Q: What are the two sequences?

A: The target, a Flavobacteriaceae outer membrane protein with a beta-barrel domain: MKKIILSALALTAFTFTANAQTPDLKLGAKAGVNFANLNGGESMDMKTGFHVGVLAEIFINEKFSVQPEILYSSQGAEKDGLKANFDYINVPIIGKYYVMDGLNVQFGPQIGFLTKAELKGGGEKMDMKDASQKVDFGVNFGAGYELPMGVFFDARYNLGFTKVEKEGENSSKNGVIQISVGYKF

The starting binder, a nanobody: QVQLVESGGGLVQAGDSLRLSCAASGRTLSDYFVAWFRQAPGKEREFVAAISKSGGSTYYADSVRGRFTISKDNAKNTVNLRMNSLKSEDTAIYYCAANKFKISMFYGLRAYYDYWGQGTQVTVSS

Numbering runs sequentially along each chain, not by an antibody scheme. All structures and binding effects here come from prediction, not laboratory measurement.

Q: Where is the site?

A: Binder CDR3 lies against target strands bearing Leu82, Leu119 and Glu124, and loops bearing Glu42, Met44 and Met128. CDR2 meets the target loop around Glu169. The starting binder is the first parent, the best design so far, on which swaps are made.

Q: The first trial combines p.Leu109Glu, p.Arg110Tyr and p.Ala111Tyr. Leu109 rests on target Leu119 and Lys120, while Arg110 and Ala111 make backbone hydrogen bonds to target Glu124, Arg110 adding a salt bridge. Which way does predicted affinity shift?

A: Steeply downward, with no reliable pose. A carboxylate beside a greasy patch and a glutamate may be unwelcome, but the tyrosines could also be responsible.

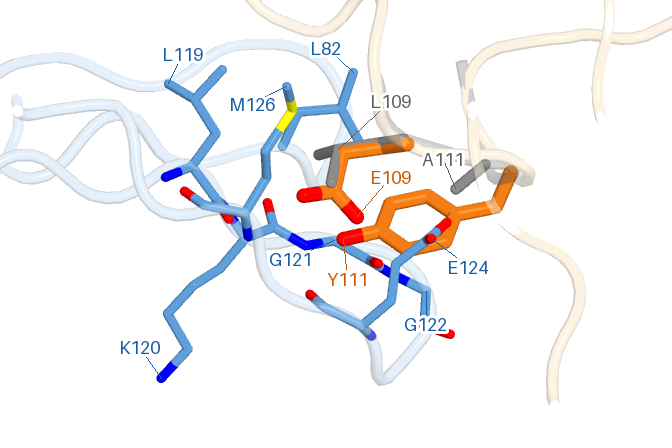
p.Leu109Glu and p.Ala111Tyr laid onto the parent's pose near target Leu119 and Glu124, with old side chains gray, new ones orange and target residues blue. Dashes in these pictures mark polar contacts in a single prediction; the description keeps to bonds found in a majority of the models.

Q: Any binding penalty from p.Arg110Lys alone, at that salt bridge to target Glu124?

A: None is predicted, and no bonus either, so the parent stays. Lysine loses the bridge but keeps the backbone hydrogen bond and packing, suggesting the bridge is dispensable.

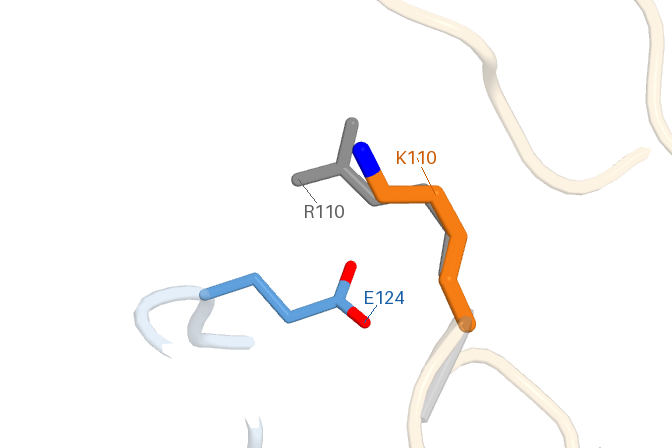
p.Arg110Lys beside target Glu124.

Q: Phe106 nestles among target Met44, Leu82, Lys83, Ala84 and Leu119. Is p.Phe106Ile worth pursuing?

A: No, it is predicted to bind far worse, and its placement becomes uncertain. Isoleucine is hydrophobic too, but probably cannot fill the space a broad, flat ring covers.

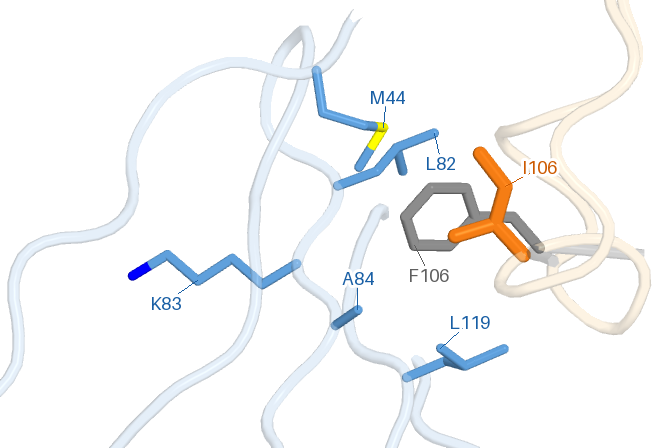
p.Phe106Ile among target Met44, Leu82, Ala84 and Leu119.

Q: Ser54 hydrogen-bonds to target Glu169, Gly108 grazes target Glu124 and Met126, and Leu109 lies on target Leu119. Gain, loss or no change from p.Ser54Gly, p.Gly108Tyr and p.Leu109Ile?

A: A predicted loss. Tyr108 reaches target Met126 and Met128, Ile109 keeps most of leucine's contacts, and binder Arg65 pairs with target Glu167. However, binder positions 52 and 54 both lose their hydrogen bonds to target Glu169, which may outweigh those additions.

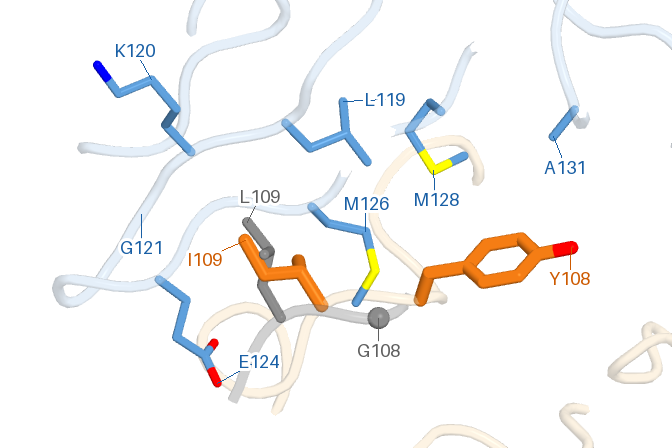
p.Leu109Ile and p.Gly108Tyr near target Leu119, Met126 and Met128.

Q: Leu109 touches target Leu119, Lys120, Glu124 and Lys125. In which direction does binding move with p.Leu109Met?

A: Neither, as modelled, and leucine stays. Methionine trades target Lys125 for Gly121 and Met126, so either long hydrophobic chain seems to serve.

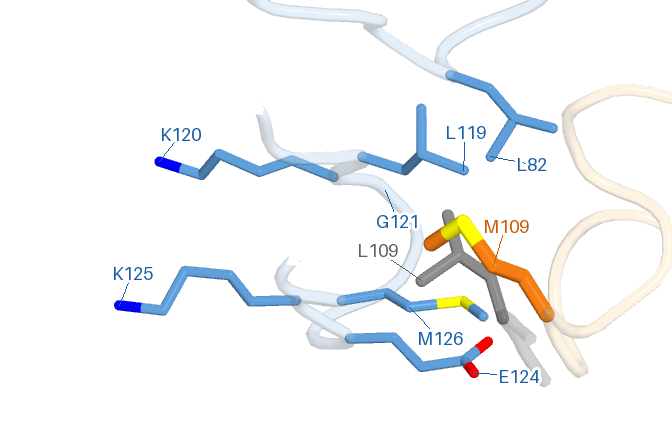
p.Leu109Met near target Leu119, Lys120 and Met126.

Q: Now p.Lys53Ser, p.Met105Ile and p.Gly108Pro. Lys53 has no lasting contact, Met105 touches target Leu38, Leu119 and Glu165, and Gly108 only skims the surface. How does affinity shift?

A: Upward in the prediction, making this the parent. Ser53 remains unengaged, Ile105 meets target Phe86 and Glu165, and Pro108 settles on target Leu119, Met126 and Met128. Proline may both cover this hydrophobic patch and stiffen the loop, though no swap can be credited separately.

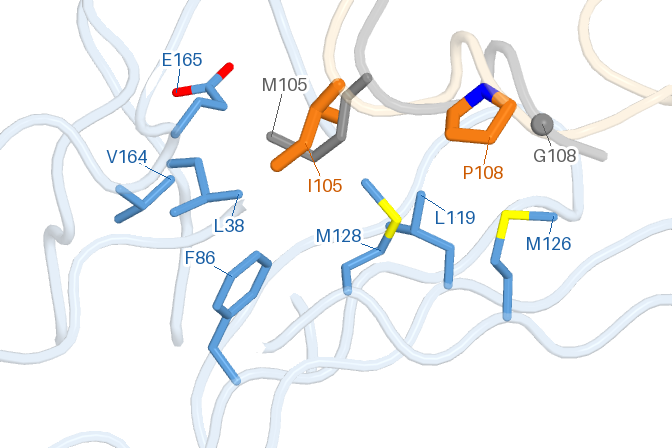
p.Met105Ile and p.Gly108Pro near target Phe86, Leu119, Met126 and Met128.

Q: Gly56 makes a backbone hydrogen bond to target Glu169, Ser104 bonds to target Asn170, and Leu109 still covers target Leu119. Any penalty from p.Gly56Leu, p.Ser104Ala and p.Leu109Thr?

A: Yes, a large predicted one. Both hydrogen bonds vanish, and Thr109 retains only target Glu124. Lost polar anchoring and lost hydrophobic cover could each contribute.

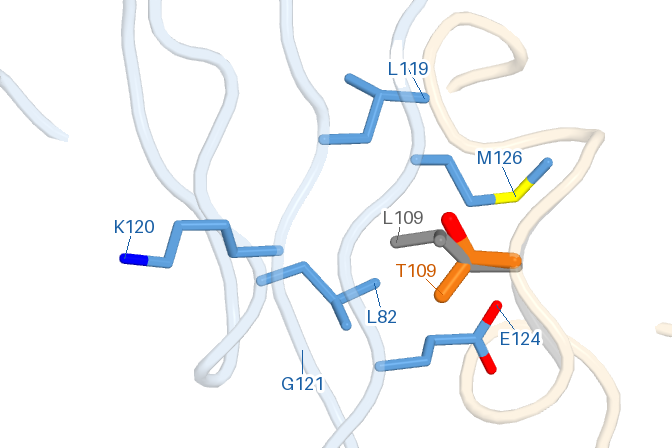
p.Leu109Thr near target Leu119, Lys120 and Glu124.

Q: Tyr112 leans on target Leu82. Is p.Tyr112Phe worth pursuing?

A: Yes, it is predicted to bind better and becomes the parent. The ring still meets Leu82, a nonpolar neighbour that plausibly has no use for a hydroxyl. Contacts also shift elsewhere: binder Phe101 reaches target Lys79, and binder Ile105 gains a backbone hydrogen bond to target Glu42.

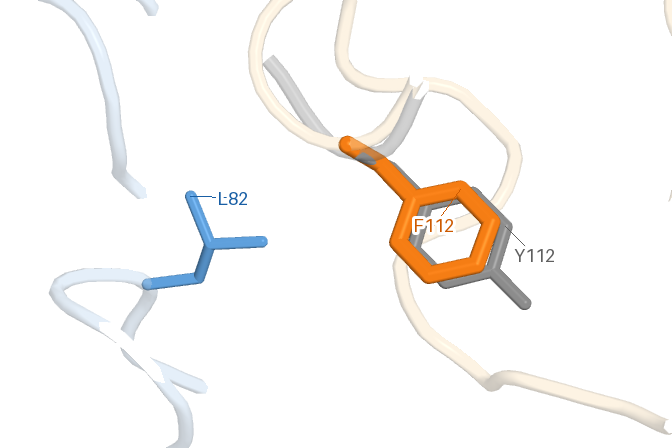
p.Tyr112Phe beside target Leu82.

Q: In this parent, Tyr59 brushes the target's Glu165 loop, Ile103 rests on target Glu169 and Asn170, and Ser104 bonds to target Glu42. Gain, loss or no change from p.Tyr59Gly, p.Ile103Thr and p.Ser104Tyr?

A: A computed loss. Gly59 loses touch, Thr103 moves to target Glu42 and Met44, and Tyr104 lies against target Asn170. Binder positions 104 and 105 both lose their bonds to Glu42, so this stretch may be seated less well.

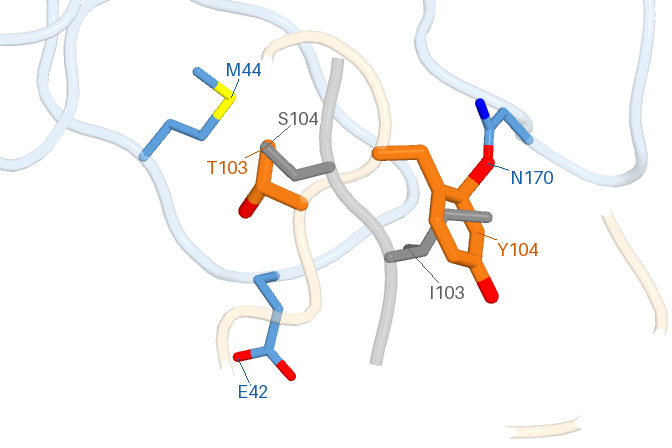
p.Ile103Thr and p.Ser104Tyr near target Glu42, Met44 and Asn170, with the old binder laid onto the new pose.

Q: Arg110 still holds target Glu124 through backbone and charge. Which way does binding go with p.Arg110Asn?

A: No clear change is predicted, and arginine stays. Asparagine keeps the backbone bond and replaces the salt bridge with a hydrogen bond, so positive charge looks optional.

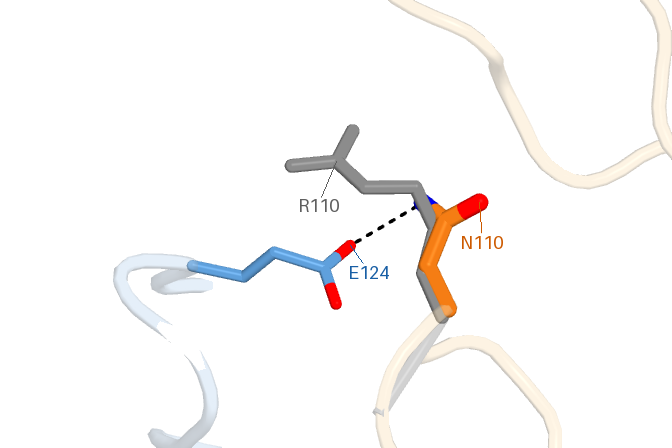
p.Arg110Asn beside target Glu124.

Q: Phe101 lies against target Lys79. Where does p.Phe101Thr send affinity?

A: Upward, by prediction, and this becomes the parent. Thr101 makes no consistent target contact, so the contacts do not explain the gain.

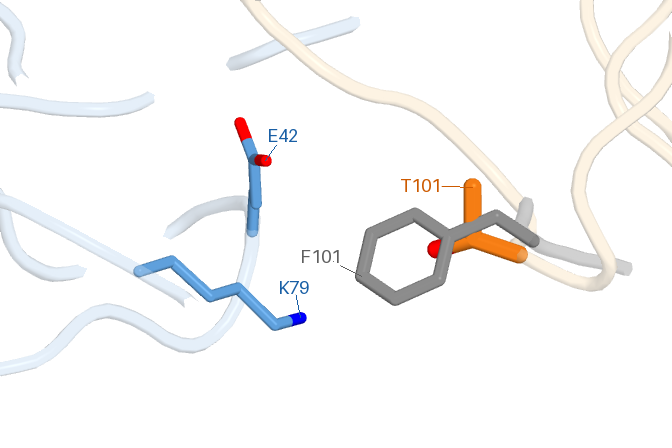
p.Phe101Thr near target Glu42 and Lys79.

Q: Any penalty from p.Arg110Lys in this parent, where arginine again pairs with target Glu124?

A: None is expected, nor any bonus, so it is not adopted. Once more the bridge goes while the backbone bond and packing persist, and those probably matter more.

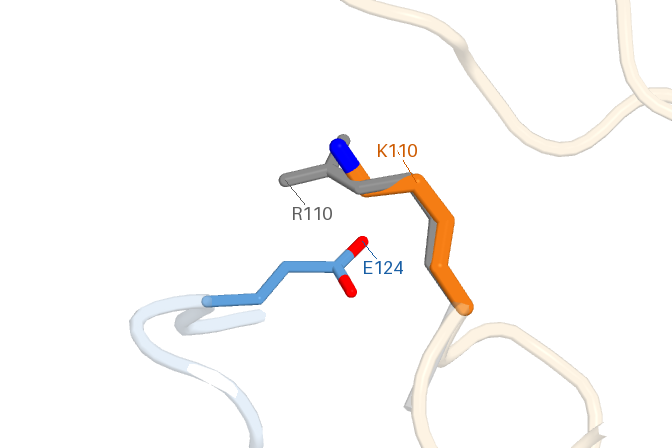
p.Arg110Lys next to target Glu124.

Q: Tyr59 skims the target's Glu165 loop, Ile105 contacts target Glu42, Phe86, Leu119 and Glu165, and Tyr107 lies on target Met128. Is combining p.Tyr59Leu, p.Ile105Thr and p.Tyr107Phe worthwhile?

A: No, modelled binding is far worse. Leu59 disengages, Thr105 and Phe107 keep only glancing contacts, and binder Ser57 loses a hydrogen bond to target Glu169. Threonine may be too polar for its hydrophobic surroundings, but its effect is not isolated.

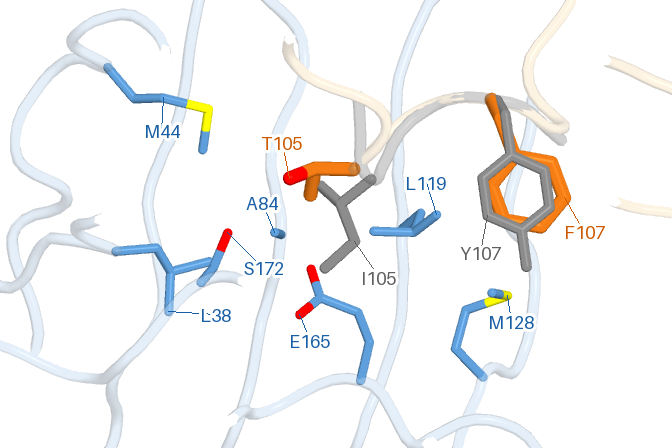
p.Ile105Thr and p.Tyr107Phe near target Leu119, Met128 and Glu165.

Q: Gly56 and Tyr59 lightly touch the target's Glu169 loop, and Ile103 sits on target Glu169 and Asn170. Gain, loss or no change from p.Gly56Arg, p.Tyr59Lys and p.Ile103Leu?

A: No predicted change, so the parent stands. Arg56 stays marginal and Leu103 keeps the same partners. Lys59 forms a salt bridge with target Glu165 and bonds to the backbone of target Glu167, but binder Ser57 loses a bond to target Glu169, perhaps cancelling the benefit.

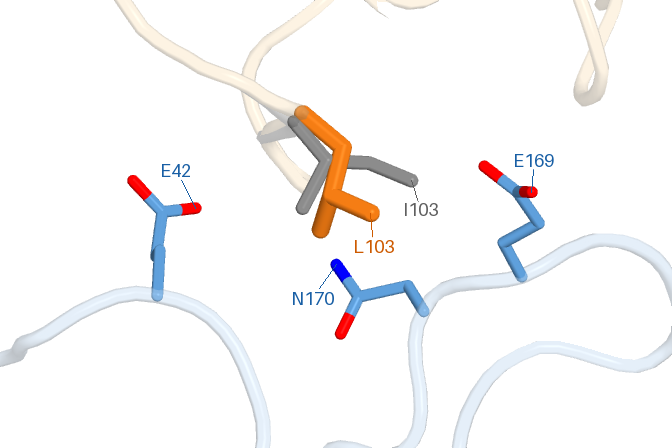
p.Ile103Leu near target Glu42, Glu169 and Asn170.

Q: Ser57 hydrogen-bonds to target Glu169, Tyr59 grazes that acidic loop, and Phe106 fills the patch around target Leu82. Which way does binding move with p.Ser57Arg, p.Tyr59Glu and p.Phe106Pro?

A: Sharply downward in the prediction, leaving no trustworthy pose. Losing the ring could suffice, as p.Phe106Ile suggests, though removing the serine and placing glutamate near acidic residues may add to it.

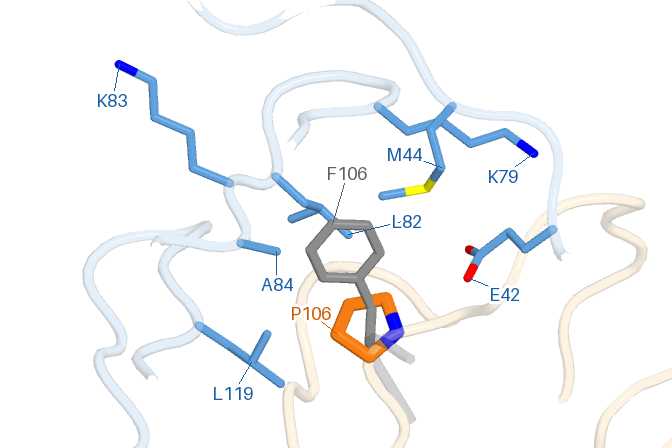
p.Phe106Pro laid onto the parent's pose among target Met44, Leu82, Ala84 and Leu119.

Q: Which design is best overall?

A: The one carrying p.Lys53Ser, p.Phe101Thr, p.Met105Ile, p.Gly108Pro and p.Tyr112Phe. It is predicted to bind far better than the start, with a confidently modelled interface.

Its sequence: QVQLVESGGGLVQAGDSLRLSCAASGRTLSDYFVAWFRQAPGKEREFVAAISSSGGSTYYADSVRGRFTISKDNAKNTVNLRMNSLKSEDTAIYYCAANKTKISIFYPLRAFYDYWGQGTQVTVSS

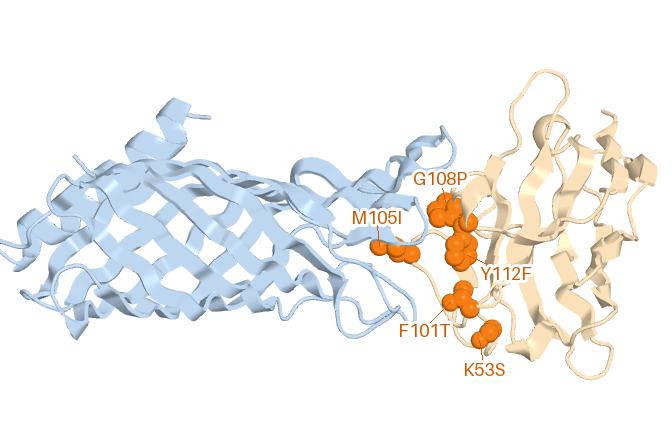
The whole final complex, with the target pale blue, the binder pale orange and side chains that differ from the start as orange spheres.

Q: What does this target want from a binder?

A: The predictions favor a hydrophobic CDR3 face. Phe106 fills the patch between target Met44, Leu82 and Leu119, and phenylalanine beats tyrosine at binder position 112. Leucine or methionine suits 109, while Ile105 and Pro108, which arrived together, cover the surface around target Leu119.

Around that core, they favor keeping hydrogen bonds from binder Ser54 and Ser57 to target Glu169, from Ser104 and the Ile105 backbone to target Glu42, and from the position 110 backbone to target Glu124. Arginine, lysine and asparagine all serve at 110, and threonine is preferred to phenylalanine at 101.

The clearest thing to avoid is losing the ring at 106. Polar residues at 105 or 109 and replacements for those serines also look unfavorable, though that evidence comes only from combined swaps.